The surface covered here is a run of polar and glycine-rich loops beside a bulkier, more charged patch. The target is dynactin subunit 6, part of the complex that helps the motor protein dynein carry cargo. On one side lie the target's Asn47, Gly48, Asn78, Gly79 and Pro80, with Gln82 on a neighbouring strand. On the other is a loop running from Arg93 through Arg96, Ile97 and Pro99 to Val100 and beyond.

The binder is a nanobody, numbered sequentially along the chain shown. In the starting design, CDR2 faced the polar loops, CDR3 covered the Arg93 to Val100 stretch, and the framework's Phe37 and Phe47 packed against target prolines.

No binding was measured for any design here: structures and outcomes alike are computed predictions.

Each round made two changes to the reference, the best design so far. Only a design predicted to be better replaced it.

Target sequence: MFSDRGSQIEGGVETVNGGSGLGESRVGKDVETVNGDITVGIGSQVNGGVHVRKPNFSVSLTASRKPRVIIGPNAVVNGPLQFEREVVMYVHRSARIGPVTGAEPSPFDTETAPAD

Starting binder sequence: QVQLVESGGGSVQAGGSLRLSCAASGVISSINSMGWFRQAPGKQREFVAAINLGSGYTYYADSVKGRFTITRDNAKNTMYLQMDSLKPEDTAVYYCNAVVQTEDEPYKNYWGQGTQVTVSS

Co-folded model of the target and the binder:
């Protein structure tokens, strides 16, 4: 899922293997994935939460890298961030987020999040 | 710094109700959200409910939707969790949580001491 500057999404964003990238966008509900990366990019607002759900057996048993969850500069996640599988999480120092379960956020202050 | 004090836990039969309270003190102006987590014996601490103090939106775990209600009394800096239609599966220590974000700390959790809720069949 890729969202341009100024977009409004009244519902949620849900993927299985595809990534989600938001820039200066508003999402009315949750942003969710199983295996994709999530970037709540510069100035974006998620009114719901951010969720990475545990895959069922049929989704993937192949070795894949951990999803990257990035909360970018001035981004806001109003609801909880819940991770049912291991992720790599970065939160920009200017972002505001709700309670995080299942990951330890790593702060960053650069324009883009650190590489793994 | 923020201090959180829970109260209202206890024992109740299945189908009963309890109301938990969490009083916040200290530097409360930097609290972004408040909420409740719970931990049953042998399990990980899990999210129950939260209220975002800026937007006023409330959030609930699927297992408690329709049965639990989170509210806040701004004048008393106190958050409440009304727990109705309690089930034995709700038995746990319930922890009040506050998320603080400041210029120097982009994400900081504060926790209360916990209050025991026991639901018997």
């Amino acid at each position: 899922m890729f969202s341009d500057r100024g977009s409004q999404i009244e519902g949620g964003v849900e993927t299985v293997n595809g990534g989600s990238g938001l820039g200066e966008s508003r999402v009315g509900k949750d942003v969710e994935t199983v295996n994709g990366d999530i970037t709540v990019g510069i100035g974006s607002q998620v009114n719901g939460g951010v969720h990475v759900r545990k895959p069922n057996f049929s989704v993937s048993l192949t070795a894949s890298r951990k999803p990257r969850v990035i909360i970018g500069p001035n981004a806001v996640v109003n609801g909880p961030l819940q991770f049912e599988r291991e992720v790599v999480m970065y939160v920009h120092r200017s972002a505001r987020i709700g309670p995080v379960t299942g990951a330890e956020p790593s702060p960053f202050d650069t324009e883009t999040a650190p590489a793994d | 710094q923020v201090q959180l004090v829970e109260s209202g836990g206890g024992s109740v039969q299945a189908g009963g109700s309890l109301r938990l309270s969490c009083a916040a003190s200290g530097v409360i102006s930097s609290i972004n959200s408040m909420g409740w987590f719970r931990q049953a014996p042998g399990k990980q601490r899990e999210f129950v409910a939260a209220i975002n103090l800026g937007s006023g939106y409330t959030y609930y775990a699927d297992s408690v939707k329709g049965r639990f209600t989170i509210t806040r009394d701004n004048a008393k800096n106190t958050m409440y969790l009304q727990m109705d239609s309690l089930k034995p599966e709700d038995t746990a220590v319930y922890y009040c949580n506050a998320v603080v974000q400041t210029e120097d700390e982009p994400y900081k959790n504060y926790w209360g001491q916990g209050t025991q809720v026991t639901v018997s069949s």

## Round 1: P106E and N109Q

Both changes fell in CDR3: Pro106 became Glu and Asn109 became Gln. The pair made a better predicted binder and became the new reference. Pro106 had packed on the target's Arg93 and Pro107, whereas Glu106 only grazed Pro107. Asn109 had no steady partner; Gln109 packed on the target's Pro99 and hydrogen-bonded to the backbone of Val100. The longer amide side chain probably helped it reach both, though the changes were not tested apart.

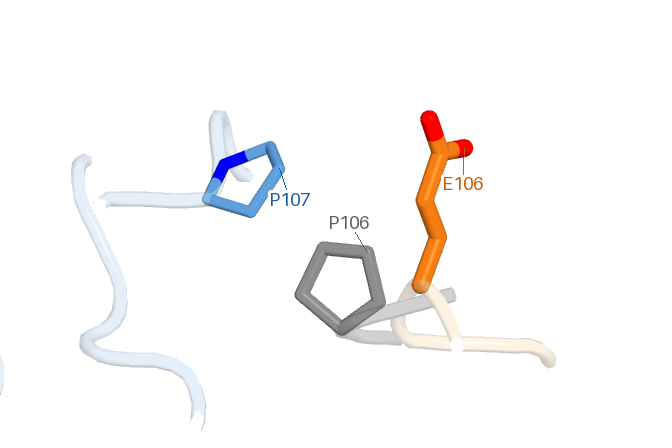
P106E near the target's Pro107, with the old side chain in gray, the new one in orange and target residues in blue. Throughout, dashed lines are the polar contacts of just the one model drawn; only those that persist from model to model count as bonds in the text.

## Round 2: Y59N and Q101Y

Here Tyr59 in CDR2 became Asn, and Gln101 in CDR3 became Tyr. This brought a further predicted gain, and the design was carried forward as the reference. Tyr59 had hydrogen-bonded to the target's Asp30; Asn59 instead bonded to the backbone of Asn47, while still packing on Gly48, Gly79 and Pro80. Gln101 had bonded to the backbone of the target's Ala95. Tyr101 bonded to the backbone of Ile97 and packed on Arg96, a flat ring against a long, charged side chain, which may be part of the gain.

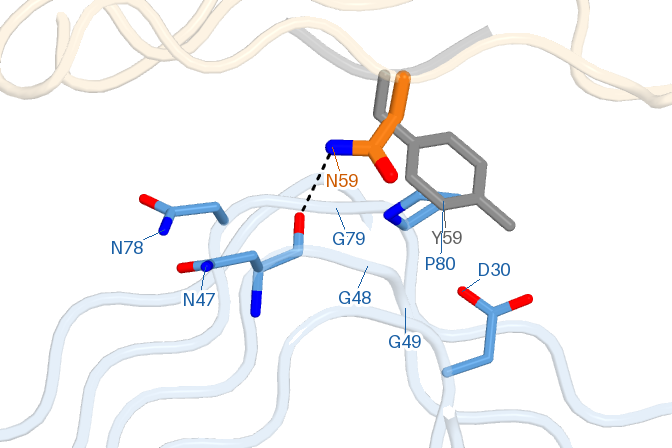
Y59N beside the target's Asp30, Asn47, Gly48, Gly79 and Pro80.

## Round 3: N32Y and V99L

Asn32 in CDR1 was changed to Tyr and Val99 in CDR3 to Leu. A large predicted loss followed, so the reference stayed. Asn32 had hydrogen-bonded to the backbone of the target's Ile97; Tyr32 packed on Arg96 instead. Leu99 kept Val99's packing on Gly98 and Pro99. Away from these positions, the binder's Asn52 and Ser55 both lost their hydrogen bonds to the target's Asn78. Two larger side chains may have disturbed the fit, but the round cannot say which mattered.

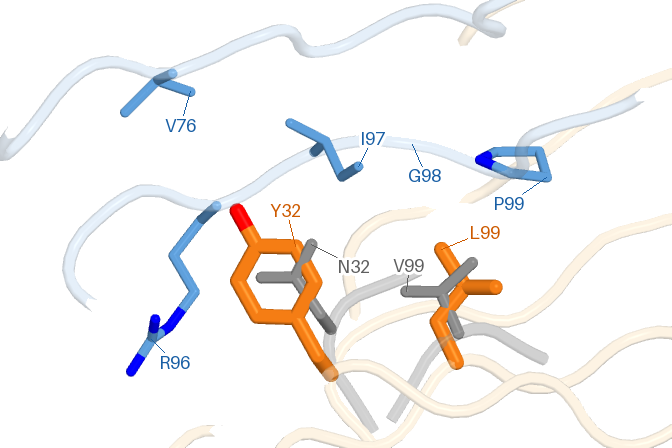
N32Y and V99L near the target's Arg96, Ile97, Gly98 and Pro99.

## Round 4: Y57L and Y101E

Tyr57 in CDR2 became Leu, and Tyr101 became Glu. The design was a far poorer predicted binder and was dropped. Tyr57 had both packed on the target's Asn47 and Asn78 and hydrogen-bonded to Asn47; Leu57 kept the packing but, being nonpolar, could not keep the bond. Glu101 gained a salt bridge with Arg96, yet lost Tyr101's bond to the Ile97 backbone. The whole pose also shifted, so the blame cannot be divided.

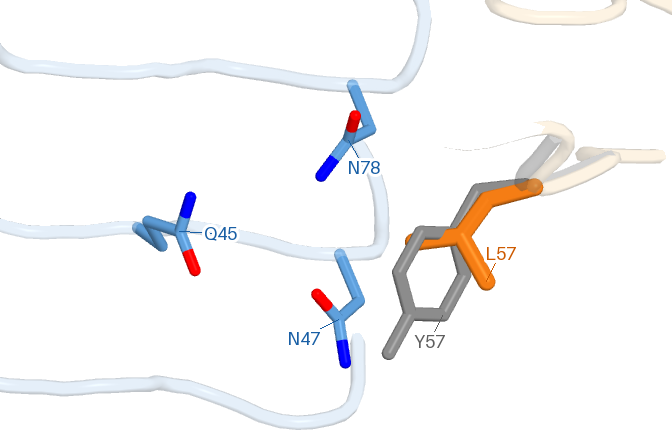
Y57L against the target's Gln45, Asn47 and Asn78.

## Round 5: Y101L and E105H

Two CDR3 changes were paired, Tyr101 to Leu and Glu105 to His. Predicted binding fell sharply, leaving the reference in place. Leu101 gave up the packing on the target's Arg96 and the bond to the Ile97 backbone, and merely brushed Arg93. Glu105 had lain close to Arg93, Ser94 and Arg96 without firm contact; His105 packed on Arg93 and bonded to it through its own backbone. That new contact did not make up for the rest, perhaps because Leu lacks both a ring and a polar group.

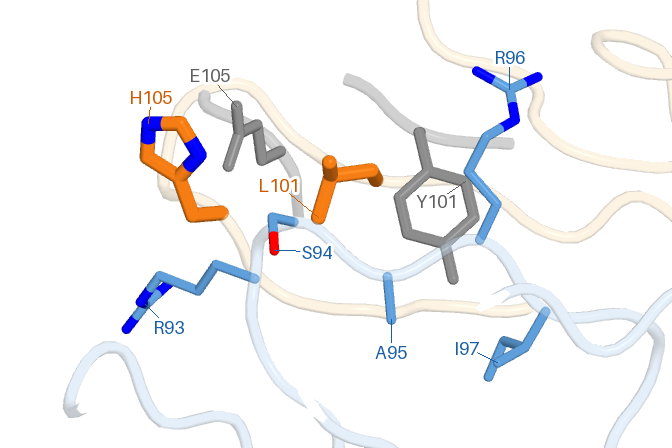
Y101L and E105H around the target's Arg93, Ser94, Arg96 and Ile97.

## Round 6: S55R and Y107K

Ser55 in CDR2 became Arg, and Tyr107 in CDR3 became Lys. The outcome was a large predicted loss, and neither change was kept. Ser55 had hydrogen-bonded to the target's Asn78, which Arg55 only skimmed. Tyr107 had packed on Ile97, Val100 and Pro105 and bonded to the backbone of Gly98 and Val100; Lys107 kept only the packing on Ile97. A charged, flexible chain is likely a poor stand-in for an aromatic ring on this largely nonpolar patch.

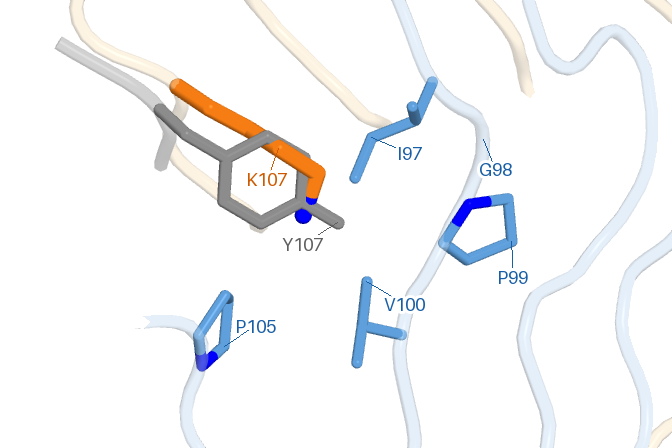
Y107K beside the target's Ile97, Gly98, Pro99, Val100 and Pro105.

## Round 7: S33T and Y101F

Ser33 in CDR1 became Thr, and Tyr101 became Phe. Predicted binding was about level with the reference, which was retained. Thr33, like Ser33, made only light contact with the target's Gly98 and Pro99. Phe101 lost the hydrogen bond to the Ile97 backbone but still packed on Arg96, and on Ile97 too. This suggests that the aromatic ring at 101 counts for more than its hydroxyl.

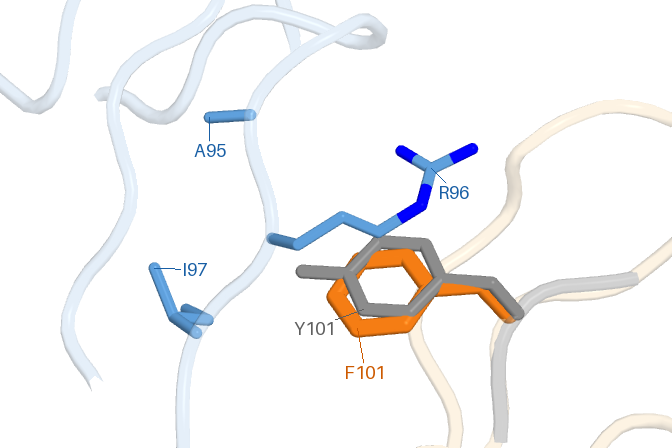
Y101F near the target's Ala95, Arg96 and Ile97.

## Round 8: Y101L and Y107L

Both CDR3 tyrosines, 101 and 107, were changed to Leu. The design was a poorer predicted binder, so the reference held. Leu101 still packed on the target's Arg96 but lost the bond to the Ile97 backbone. Leu107 kept Ile97 and gave up Val100, Pro105 and its backbone hydrogen bonds. Leucine is greasy but has neither ring nor hydroxyl, which fits the lost contacts.

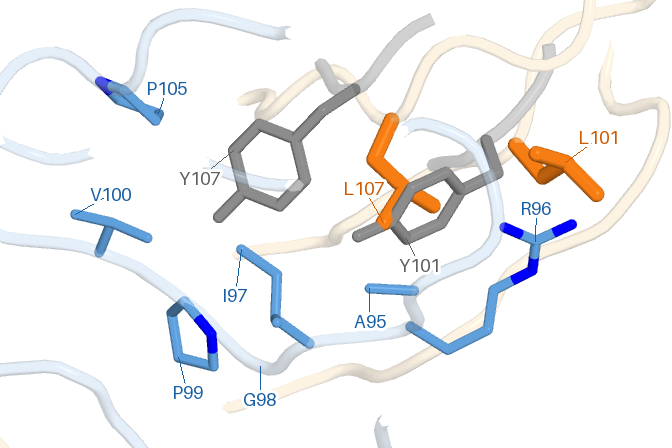
Y101L and Y107L over the target's Arg96, Ile97, Val100 and Pro105.

## Round 9: N59D and Y101V

Asn59 was changed to Asp and Tyr101 to Val. A steep predicted loss resulted, and the reference went on unchanged. The prediction did not settle on a pose that could be trusted, so there are no new contacts to compare. At stake were Asn59's bond to the target's Asn47 backbone and Tyr101's hold on Arg96 and Ile97. Valine's small side chain has no ring to offer Arg96, but Asp59 could equally be responsible.

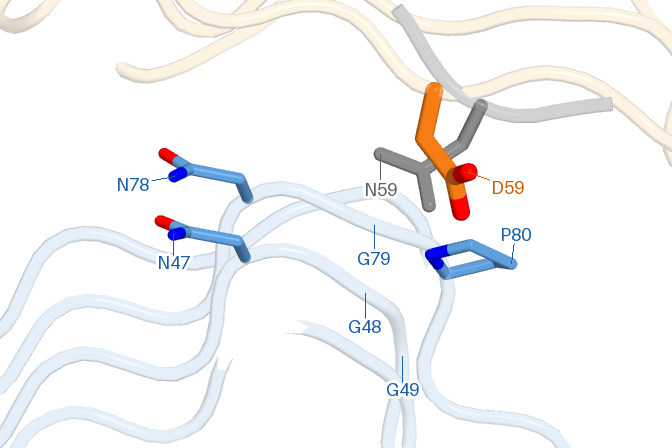
N59D near the target's Asn47, Gly48, Asn78, Gly79 and Pro80.

## Round 10: E105D and Q109L

In CDR3, Glu105 became Asp and Gln109 became Leu. This was a far poorer predicted binder and was set aside. Again the modelled pose was too uncertain to read contacts from. Glu105 had only light contact with the target's arginines, while Gln109 packed on Pro99 and bonded to the Val100 backbone. Leu109 has no polar group to replace that bond, a possible reason for the loss.

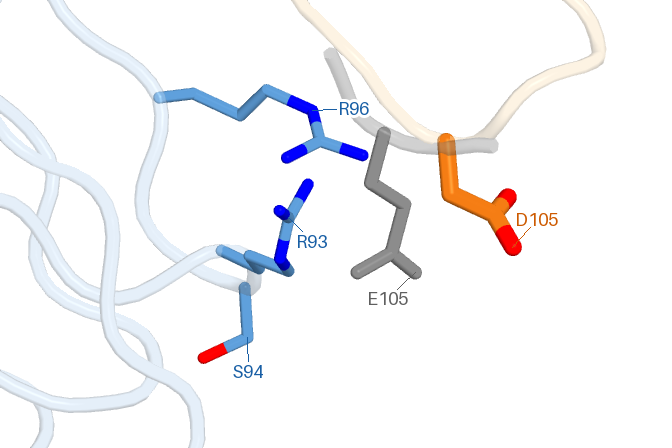
E105D near the target's Arg93, Ser94 and Arg96, with the variant laid onto the earlier design's pose.

## Round 11: N52H and E105Y

Asn52 in CDR2 became His, and Glu105 became Tyr. The result was a predicted loss, and the reference stood. Asn52 had hydrogen-bonded to the target's Asn78; His52 barely met it. Tyr105 touched Arg93 and Arg96 as lightly as Glu105 had, but without a negative charge to offer them. The binder's Asn32, Ser55 and Tyr57 also lost their hydrogen bonds, so the damage spread beyond the changed positions.

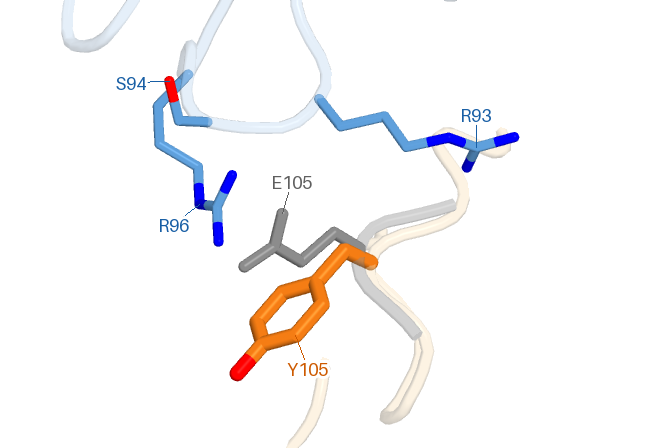
E105Y beside the target's Arg93, Ser94 and Arg96.

## Round 12: Y101V and Q109W

Tyr101 became Val and Gln109 became Trp. Predicted binding dropped by a wide margin, and the reference was kept. No dependable pose emerged, so the contacts cannot explain the drop. The changes replaced the ring near the target's Arg96 with a small side chain, and the amide at Pro99 and Val100 with a much bulkier one. Either could have hurt.

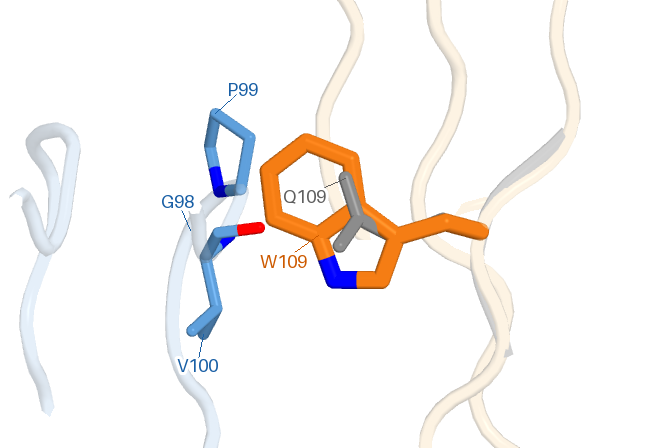
Q109W near the target's Gly98, Pro99 and Val100, with the variant laid onto the earlier design's pose.

## Round 13: N59G and Y107L

Asn59 was changed to Gly, and Tyr107 to Leu. The pair gave a large predicted loss and went no further. Gly59, with no side chain, lost the bond to the target's Asn47 backbone and the packing on Gly48, Gly79 and Pro80. Leu107 again held only Ile97. Both positions lost contacts, so the loss cannot be pinned on one.

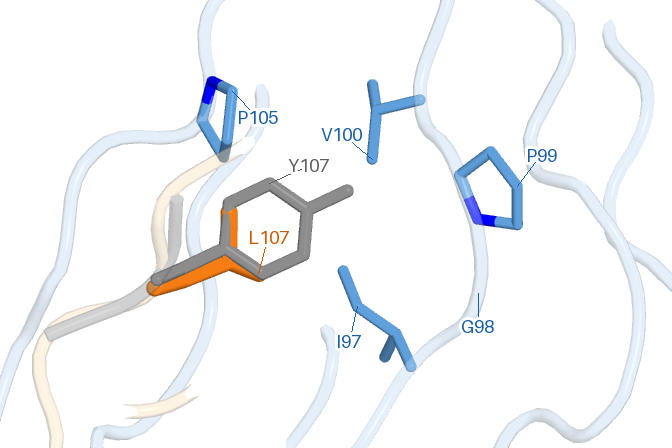
Y107L over the target's Ile97, Gly98, Pro99, Val100 and Pro105.

## Round 14: L53I and N59Y

Two CDR2 changes came next, Leu53 to Ile and Asn59 back to Tyr. The design was a much poorer predicted binder than the reference, which remained. Residue 53 touched nothing on the target before or after. Tyr59 kept Asn59's contacts and added packing on the target's Asn78, so its own contacts do not explain the result. Nearby, however, the binder's Asn52, Ser55 and Tyr57 lost their hydrogen bonds to Asn78 and Asn47. The larger ring may have crowded them.

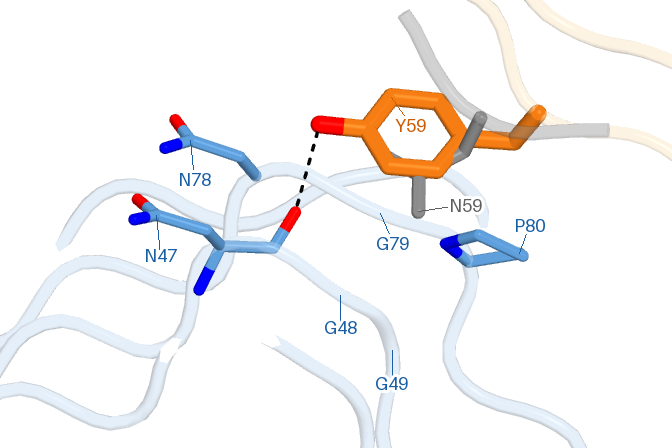
N59Y near the target's Asn47, Gly48, Asn78, Gly79 and Pro80.

## Round 15: N59Y and E105S

Tyr59 was tried again, now with Glu105 changed to Ser. A predicted loss followed, and Asn59 and Glu105 stayed in the reference. Tyr59 once more kept its predecessor's contacts and added the target's Asn78. Ser105 hydrogen-bonded to Arg96 but carried no charge to pair with it. Elsewhere, Asn32 lost its bond to the Ile97 backbone and Ser55 its bond to Asn78, which may account for some of the loss.

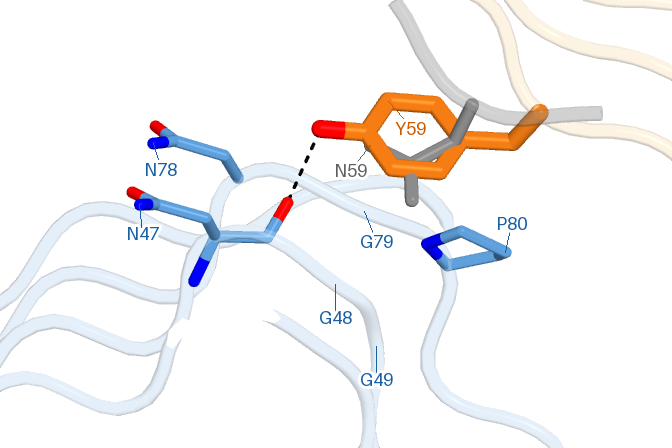
N59Y, from the pairing with E105S, beside the target's Asn47, Asn78, Gly79 and Pro80.

## Round 16: S33G and E105D

Ser33 became Gly, and Glu105 became Asp. The prediction put this design roughly on a par with the reference, which was not replaced. Gly33 gave up only light contact with the target's Gly98 and Pro99. Asp105 packed on Arg93 and formed a salt bridge with Arg96, as opposite charges can. That may have offset the loss of Asn32's bond to the Ile97 backbone. It also hints that Q109L, rather than E105D, did the harm in round 10.

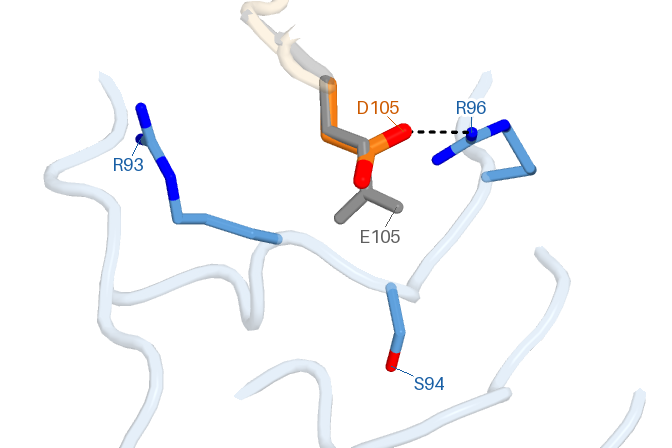
E105D, from the pairing with S33G, near the target's Arg93, Ser94 and Arg96.

## Round 17: N32L and D104V

Asn32 was changed to Leu, and Asp104 in CDR3 to Val. There was little predicted difference, and the reference was left as it was. Leu32 lost the bond to the target's Ile97 backbone but packed on Arg96. Asp104 had only brushed Arg93; Val104 bonded to it through its own backbone. The new contacts may have balanced the lost one.

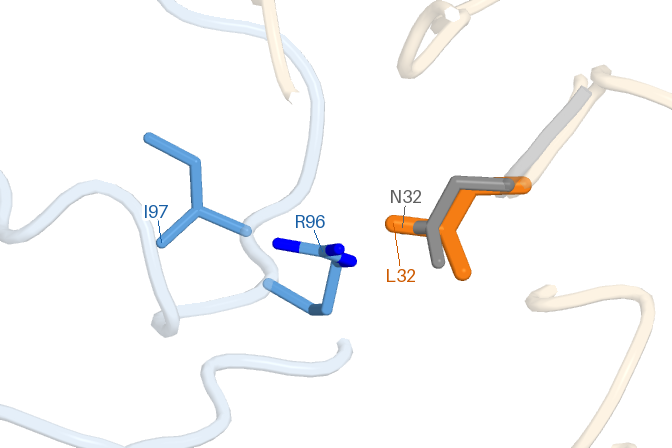
N32L beside the target's Arg96 and Ile97.

## Round 18: N59Y and Y101T

Asn59 became Tyr, and Tyr101 became Thr. This was a large predicted loss, and the reference survived it. Tyr59 turned to hydrogen-bond with the target's Asp30, giving up the bond to the Asn47 backbone. Thr101 only grazed Arg93, losing Arg96 and Ile97. Threonine is polar but small and has no ring, which likely left that patch poorly covered.

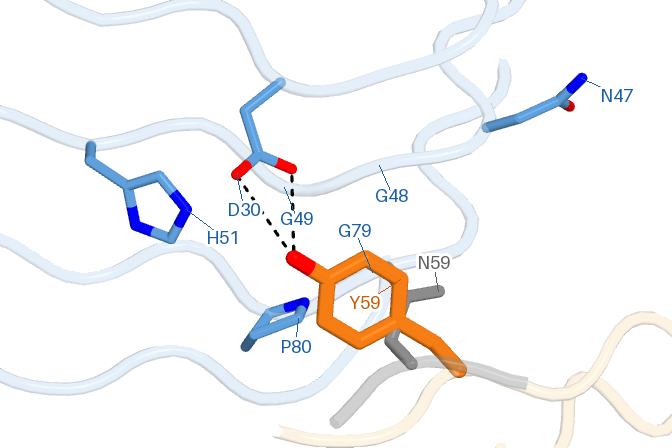
N59Y, from the pairing with Y101T, near the target's Asp30, Asn47, Gly48, Gly79 and Pro80.

## Round 19: N32Q and Q109N

Asn32 became Gln, and Gln109 went back to Asn. The pair was a poorer predicted binder, and the reference stayed. Gln32 swapped the bond to the target's Ile97 backbone for packing on Arg96. Asn109 kept the bond to the Val100 backbone but lost the packing on Pro99, as its shorter side chain might suggest.

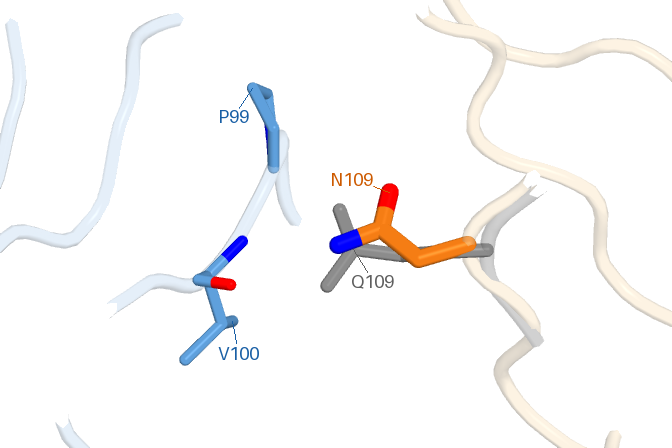
Q109N near the target's Pro99 and Val100.

## The best design

The best design overall was the one from round 2, carrying P106E, N109Q, Y59N and Q101Y. It was predicted to be far better than the start.

Final binder sequence: QVQLVESGGGSVQAGGSLRLSCAASGVISSINSMGWFRQAPGKQREFVAAINLGSGYTNYADSVKGRFTITRDNAKNTMYLQMDSLKPEDTAVYYCNAVVYTEDEEYKQYWGQGTQVTVSS

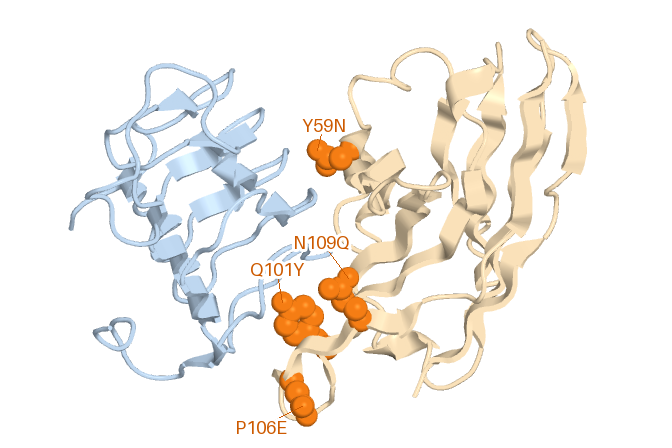
The whole final complex, with the target in pale blue, the binder in pale orange and the side chains that differ from the start as orange spheres.

## What this target wants from a binder

The predictions favor an aromatic side chain at binder position 101, against the target's Arg96 and Ile97. Phe came out level with Tyr, while Leu, Val, Thr and Glu all appeared in losing designs. They also favor Tyr at 107, where Lys and Leu kept only Ile97, and Gln at 109, long enough to pack on Pro99 while bonding to the Val100 backbone.

Facing the polar loops, the predictions favor Asn at 59: Tyr, Asp and Gly all came with losses. Asn52, Ser55 and Tyr57 are best left to hydrogen-bond with the target's Asn78 and Asn47. Near Arg93 and Arg96, an acid at 105 looks the safer choice, since His, Tyr and Ser fared worse. Positions 32 and 33 seem more forgiving: Leu at 32, and Thr or Gly at 33, cost little.

What to avoid is trading the CDR3 rings for small, aliphatic or charged side chains, or crowding the polar CDR2 contacts. Because changes always came in pairs, these remain leanings rather than proven effects of single residues.